# Stepwise mutation of a nanobody against a Methanoregula response regulator

The target was a response regulator from Methanoregula sp., possibly a single domain of the protein.

Target sequence: MIAPLKVFFLEDDQQMAELLDLRLKQMGYHVCGKANNVEAAVSSIQECKPDIALIDIELQGQNDGLAIGDYLLNNTDIPFVYMTGHDEAKILEMARRTVPDGYLLKPFDDRQLRVAVEMAMRRG

Starting nanobody, numbered sequentially along the chain: QVQLVESGGGLAKPGGSLRLSCVATGTIFRIIYMGWYRQAPGKDRELVAEIASDGEIFYADSVKGRFTISRDDAKNAVYLQMSDLKSEDTAVYYCNIIGNPDPDSPGVFFAYWGQGTRVTVSS

Computed backbone of the complex, before any changes:
């Protein structure tokens, strides 16, 4: 029996975070941690050591989520996917510098969420 | 199952040339980015050249005028022509393609990376 994937996510909108938590659990993932700000995210990641991180780029109208991508790239081997409501042009160009495994454009349905997680875990 | 295959690396002398190739096996349904990165031992991975989603090309200052990035859409390939090579160009070179893995999930993009091809420039 294989243990479920441990997922951490960073999302500052409380309603979206509660919904994302429920959706991930219903898909069979273990949500090992969640945070709504950069400082809490680093602490939670260090504690739960997730298999994958889902990182909202936009925190309180700023692109503070990029700091977590930079942290993950430089300090861990944890794959991560950015979540963003911005179009793919500008924000994705800025975000790629943190070398994420993928991107998930908001709004997204359960199929899109599952594909993003599964593809990120399949680093070829 | 998409894999990126880099080739064209090797040993070169200062002032020499190499041409790197990166070809995707399988299908990437919507490519929004192609780029070349490099990593020297003990250093961070750095961007060398890229073709952005709008087609704009960028080169790192250290390679501008010496390297040329290009693409072949029919082959899902990206190339890096390296001329006037210098010892500081010694690194493992990685190609990166960002694209949609599944046409039924249009808002999902995946970053594909090659395993790298080594370039060594020494006298």
């Amino acid at each position: 029996m294989i243990a479920p994937l441990k997922v951490f996510f960073l999302e500052d909108d409380q309603q979206m975070a509660e919904l994302l938590d429920l959706r991930l659990k219903q898909m069979g993932y273990h949500v090992c941690g969640k945070a709504n700000n950069v400082e809490a995210a680093v602490s939670s990641i260090q504690e739960c050591k997730p298999d994958i991180a889902l990182i909202d780029i936009e925190l309180q109208g700023q692109n503070d989520g990029l700091a977590i991508g930079d942290y993950l790239l430089n300090n861990t081997d944890i794959p991560f996917v950015y979540m963003t409501g911005h179009d793919e042009a500008k924000i994705l160009e800025m975000a790629r510098r943190t070398v994420p495994d993928g991107y998930l454009l908001k709004p997204f349905d359960d199929r899109q969420l599952r594909v993003a997680v599964e593809m990120a875990m399949r680093r070829g | 199952q998409v894999q990126l295959v880099e080739s064209g690396g090797g040993l070169a002398k200062p002032g020499g040339s190499l041409r790197l190739s990166c070809v995707a096996t399988g299908t990437i349904f919507r490519i929004i980015y192609m780029g070349w990165y490099r990593q020297a031992p003990g250093k961070d991975r750095e961007l060398v050249a890229e073709i952005a989603s709008d087609g704009e090309i960028f080169y790192a200052d250290s390679v501008k005028g010496r390297f040329t990035i290009s693409r072949d859409d029919a082959k899902n390939a990206v190339y890096l022509q390296m001329s006037d090579l210098k010892s500081e160009d010694t690194a493992v070179y990685y190609c990166n393609i960002i694209g949609n893995p599944d046409p039924d999930s249009p808002g999902v993009f995946f970053a594909y990376w090659g395993q790298g091809t080594r370039v060594t420039v020494s006298s």

Nothing was assayed, and all structures and effects on binding are a model's predictions.

## The tip and flank of CDR3

In step 1, mutating glycine 107 to phenylalanine in the binder's CDR3 was predicted to disfavor binding. Gly107 had formed a backbone-to-backbone hydrogen bond with the target's Leu105, on a strand. The variant could not be placed on the target with confidence, so its contacts were unknown. A rigid aromatic ring may have been hard to fit so close to the paired backbones. The starting sequence remained the working design.

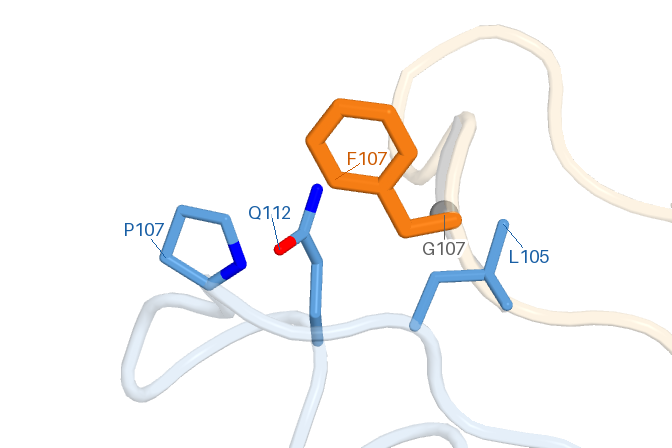
Glycine 107 to phenylalanine near the target's Leu105, Pro107 and Gln112, with the old side chain in gray, the new one in orange and target residues in blue. These views use one predicted model apiece and draw its polar contacts as dashes; the text follows the consensus of the predictions, so the two can differ.

Step 2 made two changes to the binder: alanine 52 to asparagine in CDR2 and serine 105 to asparagine in CDR3. The predicted outcome was a decline in binding. Ala52 had grazed the target's Glu93, whereas Asn52 made no consistent contact. Ser105 had hydrogen-bonded to the target's Arg111 and rested against Gln112, but Asn105 lay against Val115 instead. Trading a hydrogen bond for a polar group beside a hydrophobic residue may have been costly, although the two mutations could not be judged separately. Both were discarded.

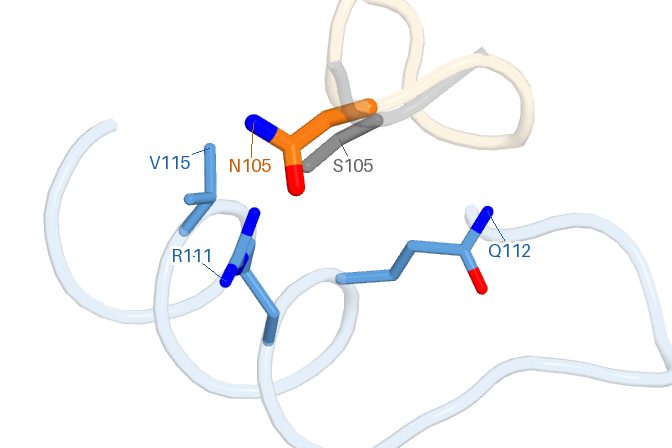
Serine 105 to asparagine, with the target's Arg111, Gln112 and Val115.

In step 3, the model indicated that alanine 111 to asparagine in CDR3 would make binding stronger. Ala111 had touched the target's Asp101 and paired with its backbone. Asn111 kept the pairing, added a hydrogen bond to the backbone of the target's Pro100, and formed a backbone hydrogen bond with the target's Arg123. The binder's Asp104 and Phe110 also gained contact with the target's Arg111 and Arg123, respectively. The amide probably suited the exposed backbone of this target loop, which a methyl group cannot hydrogen-bond to. Asn111 entered the working design.

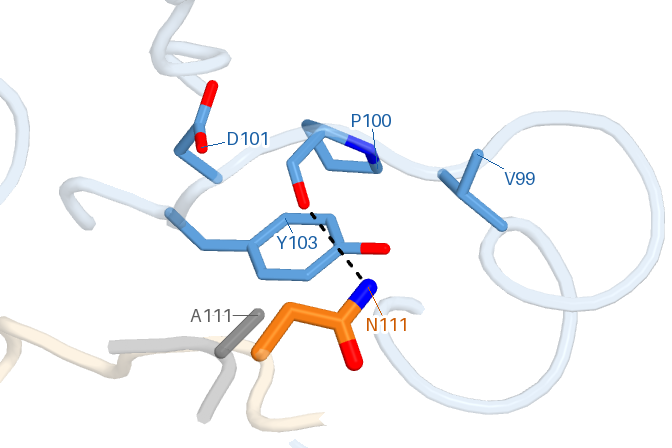
Alanine 111 to asparagine, with the target's Val99, Pro100, Asp101 and Tyr103.

With serine 105 to glycine in step 4, the binder's modelled hold on the target loosened. Ser105 had hydrogen-bonded to the target's Arg111 and packed against Gln112 and Val115 on the same helix. Gly105 only brushed Arg111 and Gln112. Removing the side chain took away these interactions and probably made the loop more flexible, and a new contact between the binder's Phe110 and the target's Gly102 did not compensate. Serine was retained.

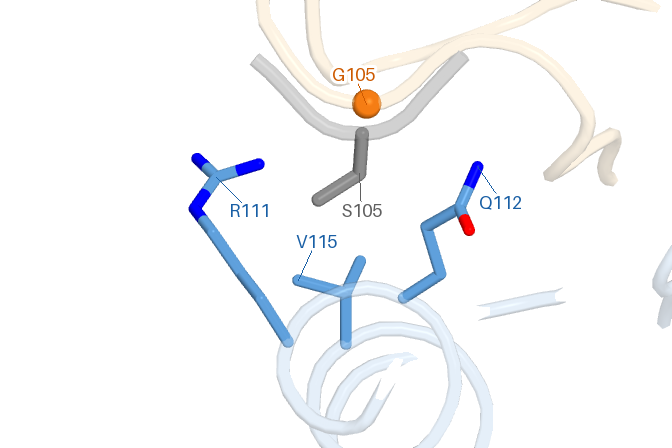
Serine 105 to glycine, with the target's Arg111, Gln112 and Val115.

In step 5, proline 106 to isoleucine, placed in the working design's CDR3, shifted predicted binding unfavorably. The backbone of Pro106 had hydrogen-bonded to the target's Gln112, a residue that Ile106 scarcely reached. Proline restricts backbone rotation and may have held the turn in the shape this bond required. The mutation was dropped.

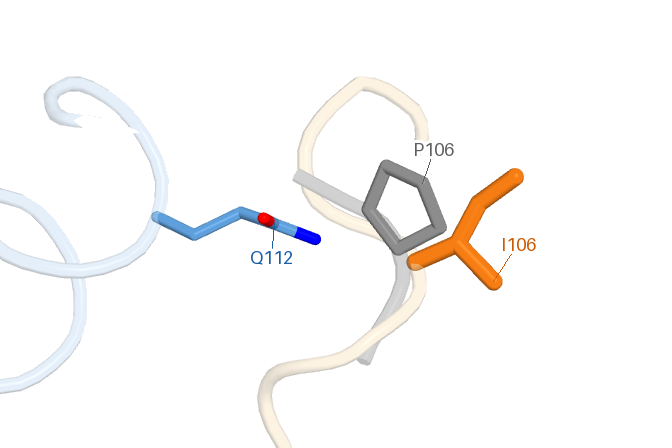
Proline 106 to isoleucine, with the target's Gln112.

## The hydrophobic patch around the target's Ile91 and Tyr103

In step 6, isoleucine 98 to proline at the base of CDR3 was computed to disfavor binding strongly. Ile98 had packed against the target's Ile91, and the variant yielded no reliable bound structure. Proline offers less reach and lacks a backbone NH, so it may have both removed the packing and distorted the strand leading into the loop. The working design was unchanged.

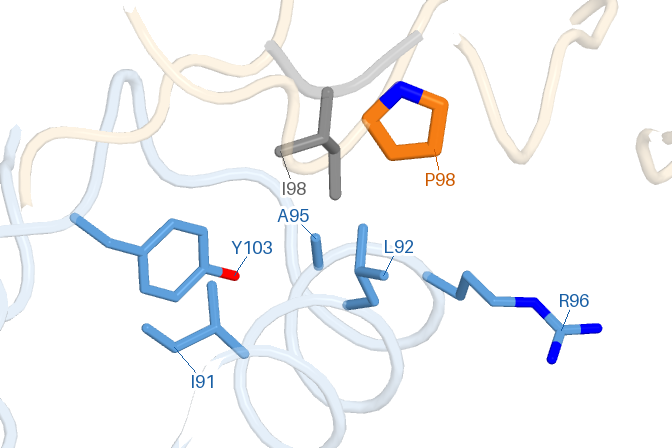
Isoleucine 98 to proline, with the target's Ile91, Leu92, Ala95, Arg96 and Tyr103.

Step 7 changed phenylalanine 109 to isoleucine in CDR3, and the expected outcome was weaker binding. Phe109 had packed against the target's Glu88, Ile91 and Leu105 while pairing with the backbone of Tyr103. Ile109 kept the pairing and touched Tyr103 and Leu105, but no longer reached the helix carrying Glu88 and Ile91. The binder's Val108 and Phe110 gained contacts with the target's Val115 and Gly102, respectively. A shorter side chain that branches next to the backbone may have fitted poorly between helix and strand. Phenylalanine stayed.

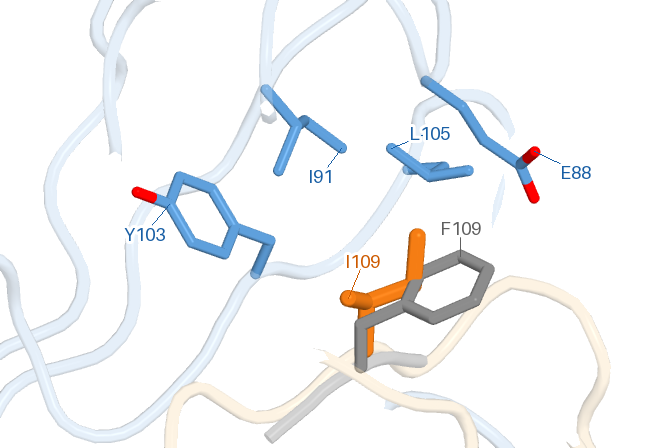
Phenylalanine 109 to isoleucine, with the target's Glu88, Ile91, Tyr103 and Leu105.

In step 8, the prediction was that isoleucine 98 to leucine would strengthen binding. The residue's packing partner changed from the target's Ile91 to Tyr103. The binder's Tyr37 and Val108 also gained contacts with the target's Val99 and Val115, while Phe110 lost the target's Ala116 and Asn111 lost its bond to the target's Arg123. Leucine has the same volume as isoleucine but branches farther from the backbone, so the gain probably came from a better fit against the aromatic ring. Leu98 was carried forward.

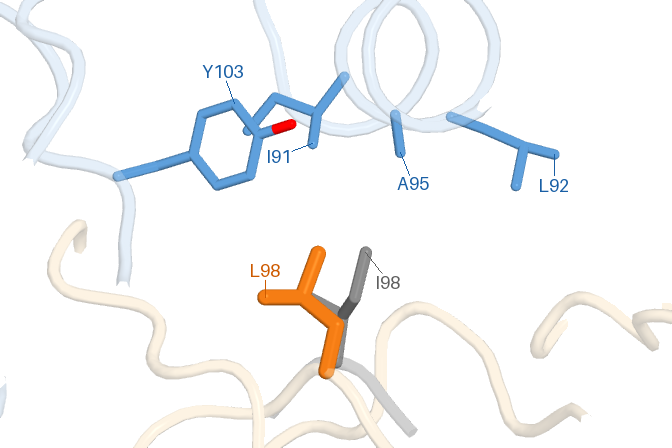
Isoleucine 98 to leucine, with the target's Ile91, Leu92, Ala95 and Tyr103.

## CDR1, CDR2 and the CDR3 strand

With isoleucine 32 to arginine in CDR1 and aspartate 104 to valine in CDR3, tested together in step 9, the computed hold on the target loosened sharply. Ile32 had packed against the target's Glu88, but Arg32 formed no salt bridge there and only skimmed Leu92. Asp104 had formed a salt bridge with the target's Arg111, which Val104 hardly contacted.

The binder also lost the salt bridge from Arg30 to the target's Glu88, along with the packing of Tyr33 and Phe58 against the target's Ala95 and Arg96. New contacts from the binder's Gln1 and Phe109 to the target's Arg122 and Tyr103 did not offset this. Losing charge pairs on both sides of the site plausibly explained the decline, but neither mutation was tested alone. Neither was kept.

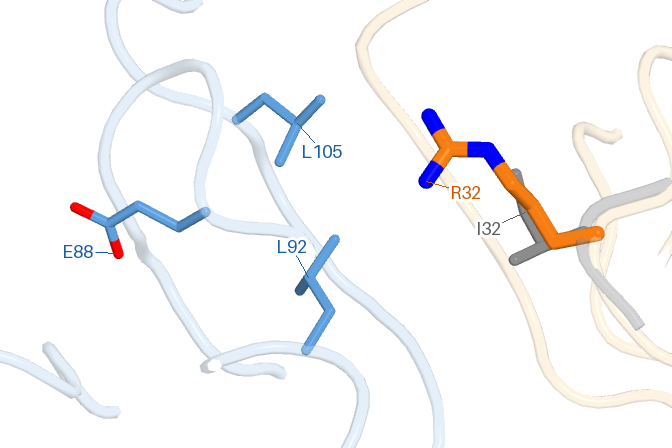
Isoleucine 32 to arginine, with the target's Glu88, Leu92 and Leu105.

In step 10, phenylalanine 109 to leucine left the working design's predicted binding about where it was. Leu109 preserved the backbone pairing with the target's Tyr103 and packed against that residue, giving up the contacts of Phe109 with the target's Glu88 and Leu105. An aromatic ring therefore appeared unnecessary. The contacts did not explain why leucine fared better than isoleucine, though the position of the branch may have mattered. The working design kept Phe109.

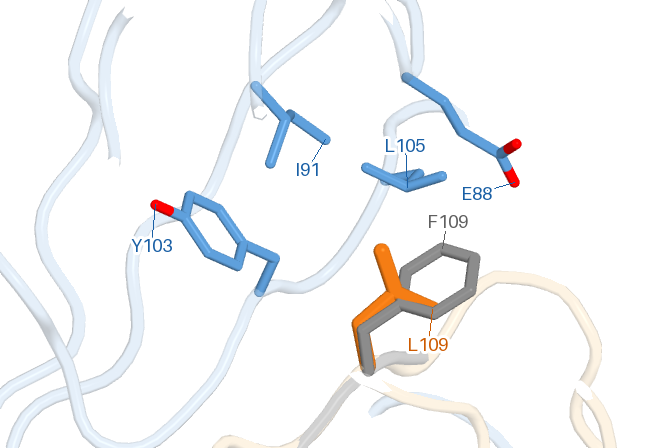
Phenylalanine 109 to leucine, with the target's Glu88, Ile91, Tyr103 and Leu105.

In step 11, asparagine 111 to phenylalanine had a roughly neutral influence on modelled binding. Phe111 lost the hydrogen bond to the target's Pro100 but kept the backbone pairing with Asp101, and its ring lay against Ala95, Val99, Pro100 and Tyr103. The binder's Phe110 gained contacts with the target's Val81, Asp101 and Gly102, while Tyr33, Val108 and Phe109 lost theirs with the target's Leu92, Val115 and Leu105, respectively. Hydrophobic packing seemed to substitute for the polar bond without a net gain, and Asn111 remained.

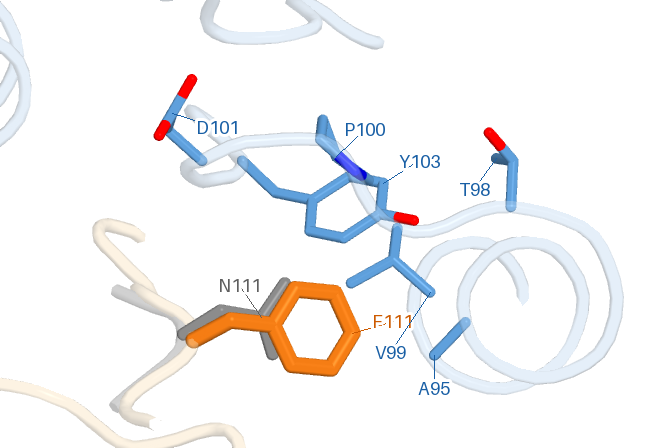
Asparagine 111 to phenylalanine, with the target's Ala95, Thr98, Val99, Pro100, Asp101 and Tyr103.

Step 12 changed glutamate 50 to tyrosine in CDR2, and the predicted outcome was a large decline. Glu50 had packed against the target's Arg96 and formed a salt bridge with it. The model could not settle on a trustworthy pose for the variant. Tyrosine removed the complementary charge and added bulk, and either change could have been responsible. The mutation was rejected.

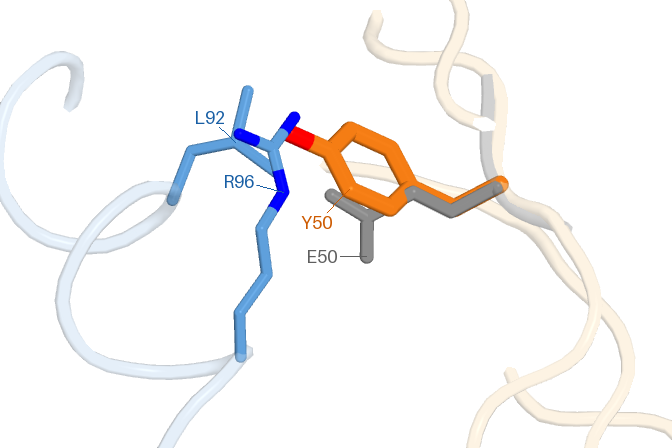
Glutamate 50 to tyrosine, with the variant laid onto the earlier design's pose beside the target's Leu92 and Arg96.

## CDR3 and CDR1 along the target's helices

In step 13, the calculation indicated that proline 101 to leucine in CDR3 would make binding weaker. Both residues packed against the target's Met119, and the binder's Phe110 even gained contacts with the target's Val115 and Ala116. The contacts thus did not account for the result, which may have reflected a loss of loop rigidity. Pro101 was retained.

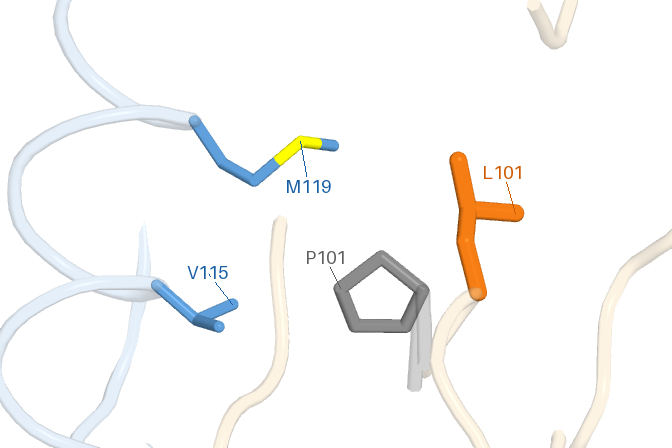
Proline 101 to leucine, with the target's Val115 and Met119.

With glycine 107 to arginine in step 14, the expected hold on the target was essentially unchanged. Arg107 kept the backbone pairing with the target's Leu105 and packed against Leu105, Pro107 and Gln112. It also hydrogen-bonded to the backbone of the target's Lys106 and Pro107 and formed a backbone hydrogen bond with Gln112, while the binder's Phe110 gained the target's Asp101. This position evidently had room for a long, flexible side chain, but the cost of ordering and desolvating it may have cancelled the added contacts. Glycine stayed.

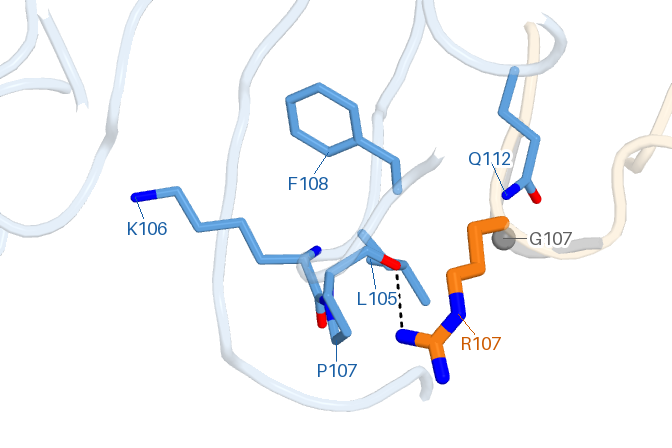
Glycine 107 to arginine, with the target's Leu105, Lys106, Pro107, Phe108 and Gln112.

In step 15, serine 105 to glycine, now placed in a working design containing Leu98, shifted computed binding very unfavorably. Ser105 had packed against the target's Gln112 and Val115, whereas Gly105 had no stable partner. The binder's Asp104 lost its salt bridge to the target's Arg111, and Val108 lost the target's Val115. Because Ser105 had no hydrogen bond to Arg111 in this background, its value probably lay also in packing and in steadying the loop tip. The mutation was again discarded.

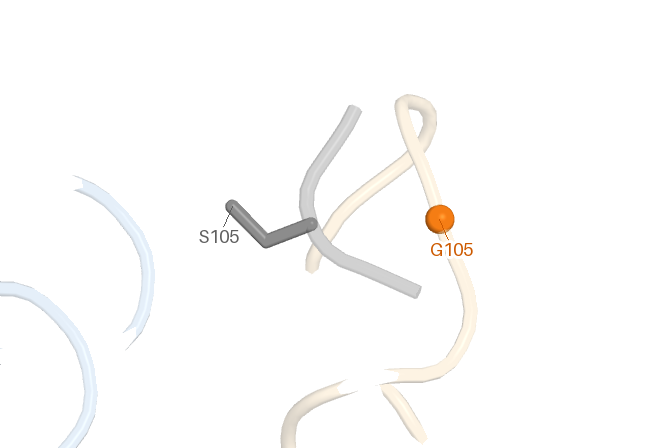
Serine 105 to glycine, with the old binder laid onto the new pose and no target residue near enough to be drawn.

In step 16, tyrosine 33 to leucine in CDR1 and glycine 99 to tyrosine in CDR3 were together predicted to favor binding. Tyr33 had packed against the target's Leu92 and Ala95, and Leu33 kept only Leu92. Gly99 had made no lasting contact, and Tyr99 just reached the target's Met119. The binder's Phe110 gained packing against the target's Val115 and Ala116, while Asp102 lost a salt bridge to the target's Arg111 and Ser105 lost the target's Gln112 and Val115. Better seating of Phe110 or a stiffer CDR3 may have helped, but the contacts gave no clear explanation and neither mutation could be credited alone. Both were adopted.

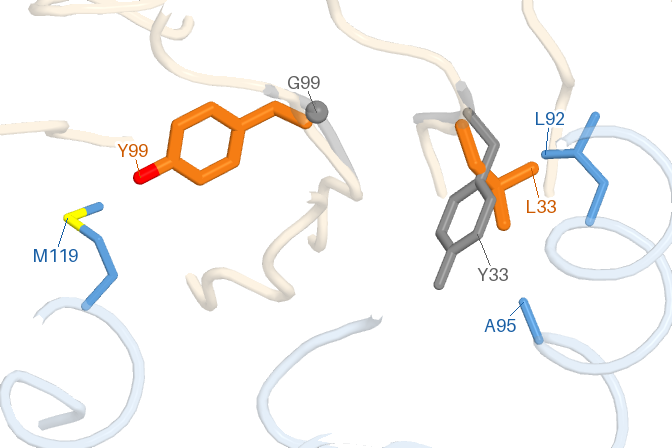
Tyrosine 33 to leucine and glycine 99 to tyrosine, with the target's Leu92, Ala95 and Met119.

## The complete interface

The best design carried four mutations: tyrosine 33 to leucine, isoleucine 98 to leucine, glycine 99 to tyrosine and alanine 111 to asparagine. Its predicted binding was far better than that of the starting nanobody, and its interface was modelled with confidence.

Final sequence: QVQLVESGGGLAKPGGSLRLSCVATGTIFRIILMGWYRQAPGKDRELVAEIASDGEIFYADSVKGRFTISRDDAKNAVYLQMSDLKSEDTAVYYCNILYNPDPDSPGVFFNYWGQGTRVTVSS

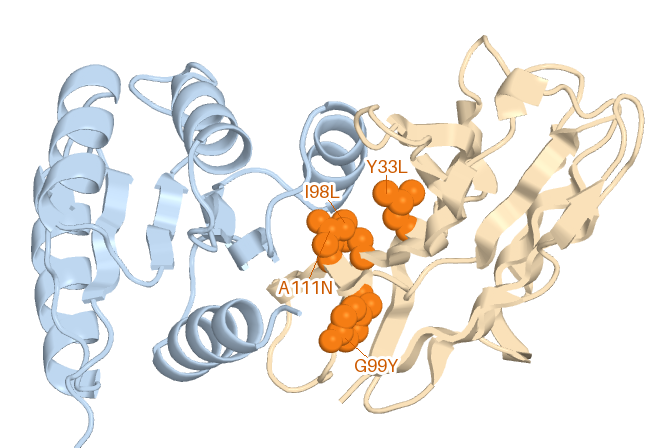
The final complex, with the target in pale blue, the binder in pale orange and side chains that differ from the start as orange spheres.

## What the predictions favor for this target

The predictions favored a CDR3 that ran along the target's strand, with the backbones of binder residues 107, 109 and 111 bonded to the target's Leu105, Tyr103 and Asp101. Hydrophobic side chains surrounded this pairing. The binder's Leu98 lay against the target's Tyr103, and Phe109 against the target's Glu88, Ile91 and Leu105. The binder's Pro101, Val108 and Phe110 covered the target helix from Gln112 to Met119, and Trp113 met the target's Val99. Position 109 accepted phenylalanine or leucine, position 111 asparagine or phenylalanine, and position 107 glycine or arginine.

On the other target helix, the favored design placed the binder's Ile32, Leu33 and Ala52 against the target's Leu92. Salt bridges flanked this patch, from the binder's Arg30 to the target's Glu88 and from the binder's Glu50 to the target's Arg96, which the binder's Phe58 also contacted.

The predictions argued against replacing the binder's prolines at 101 and 106 with aliphatic residues, and against proline at 98, glycine at 105, phenylalanine at 107, isoleucine at 109 and tyrosine at 50. Asn52 with Asn105, and Arg32 with Val104, were disfavored as pairs. Overall, the predictions favored well-fitted side chains on a steady loop, and extra contacts alone did not ensure a gain.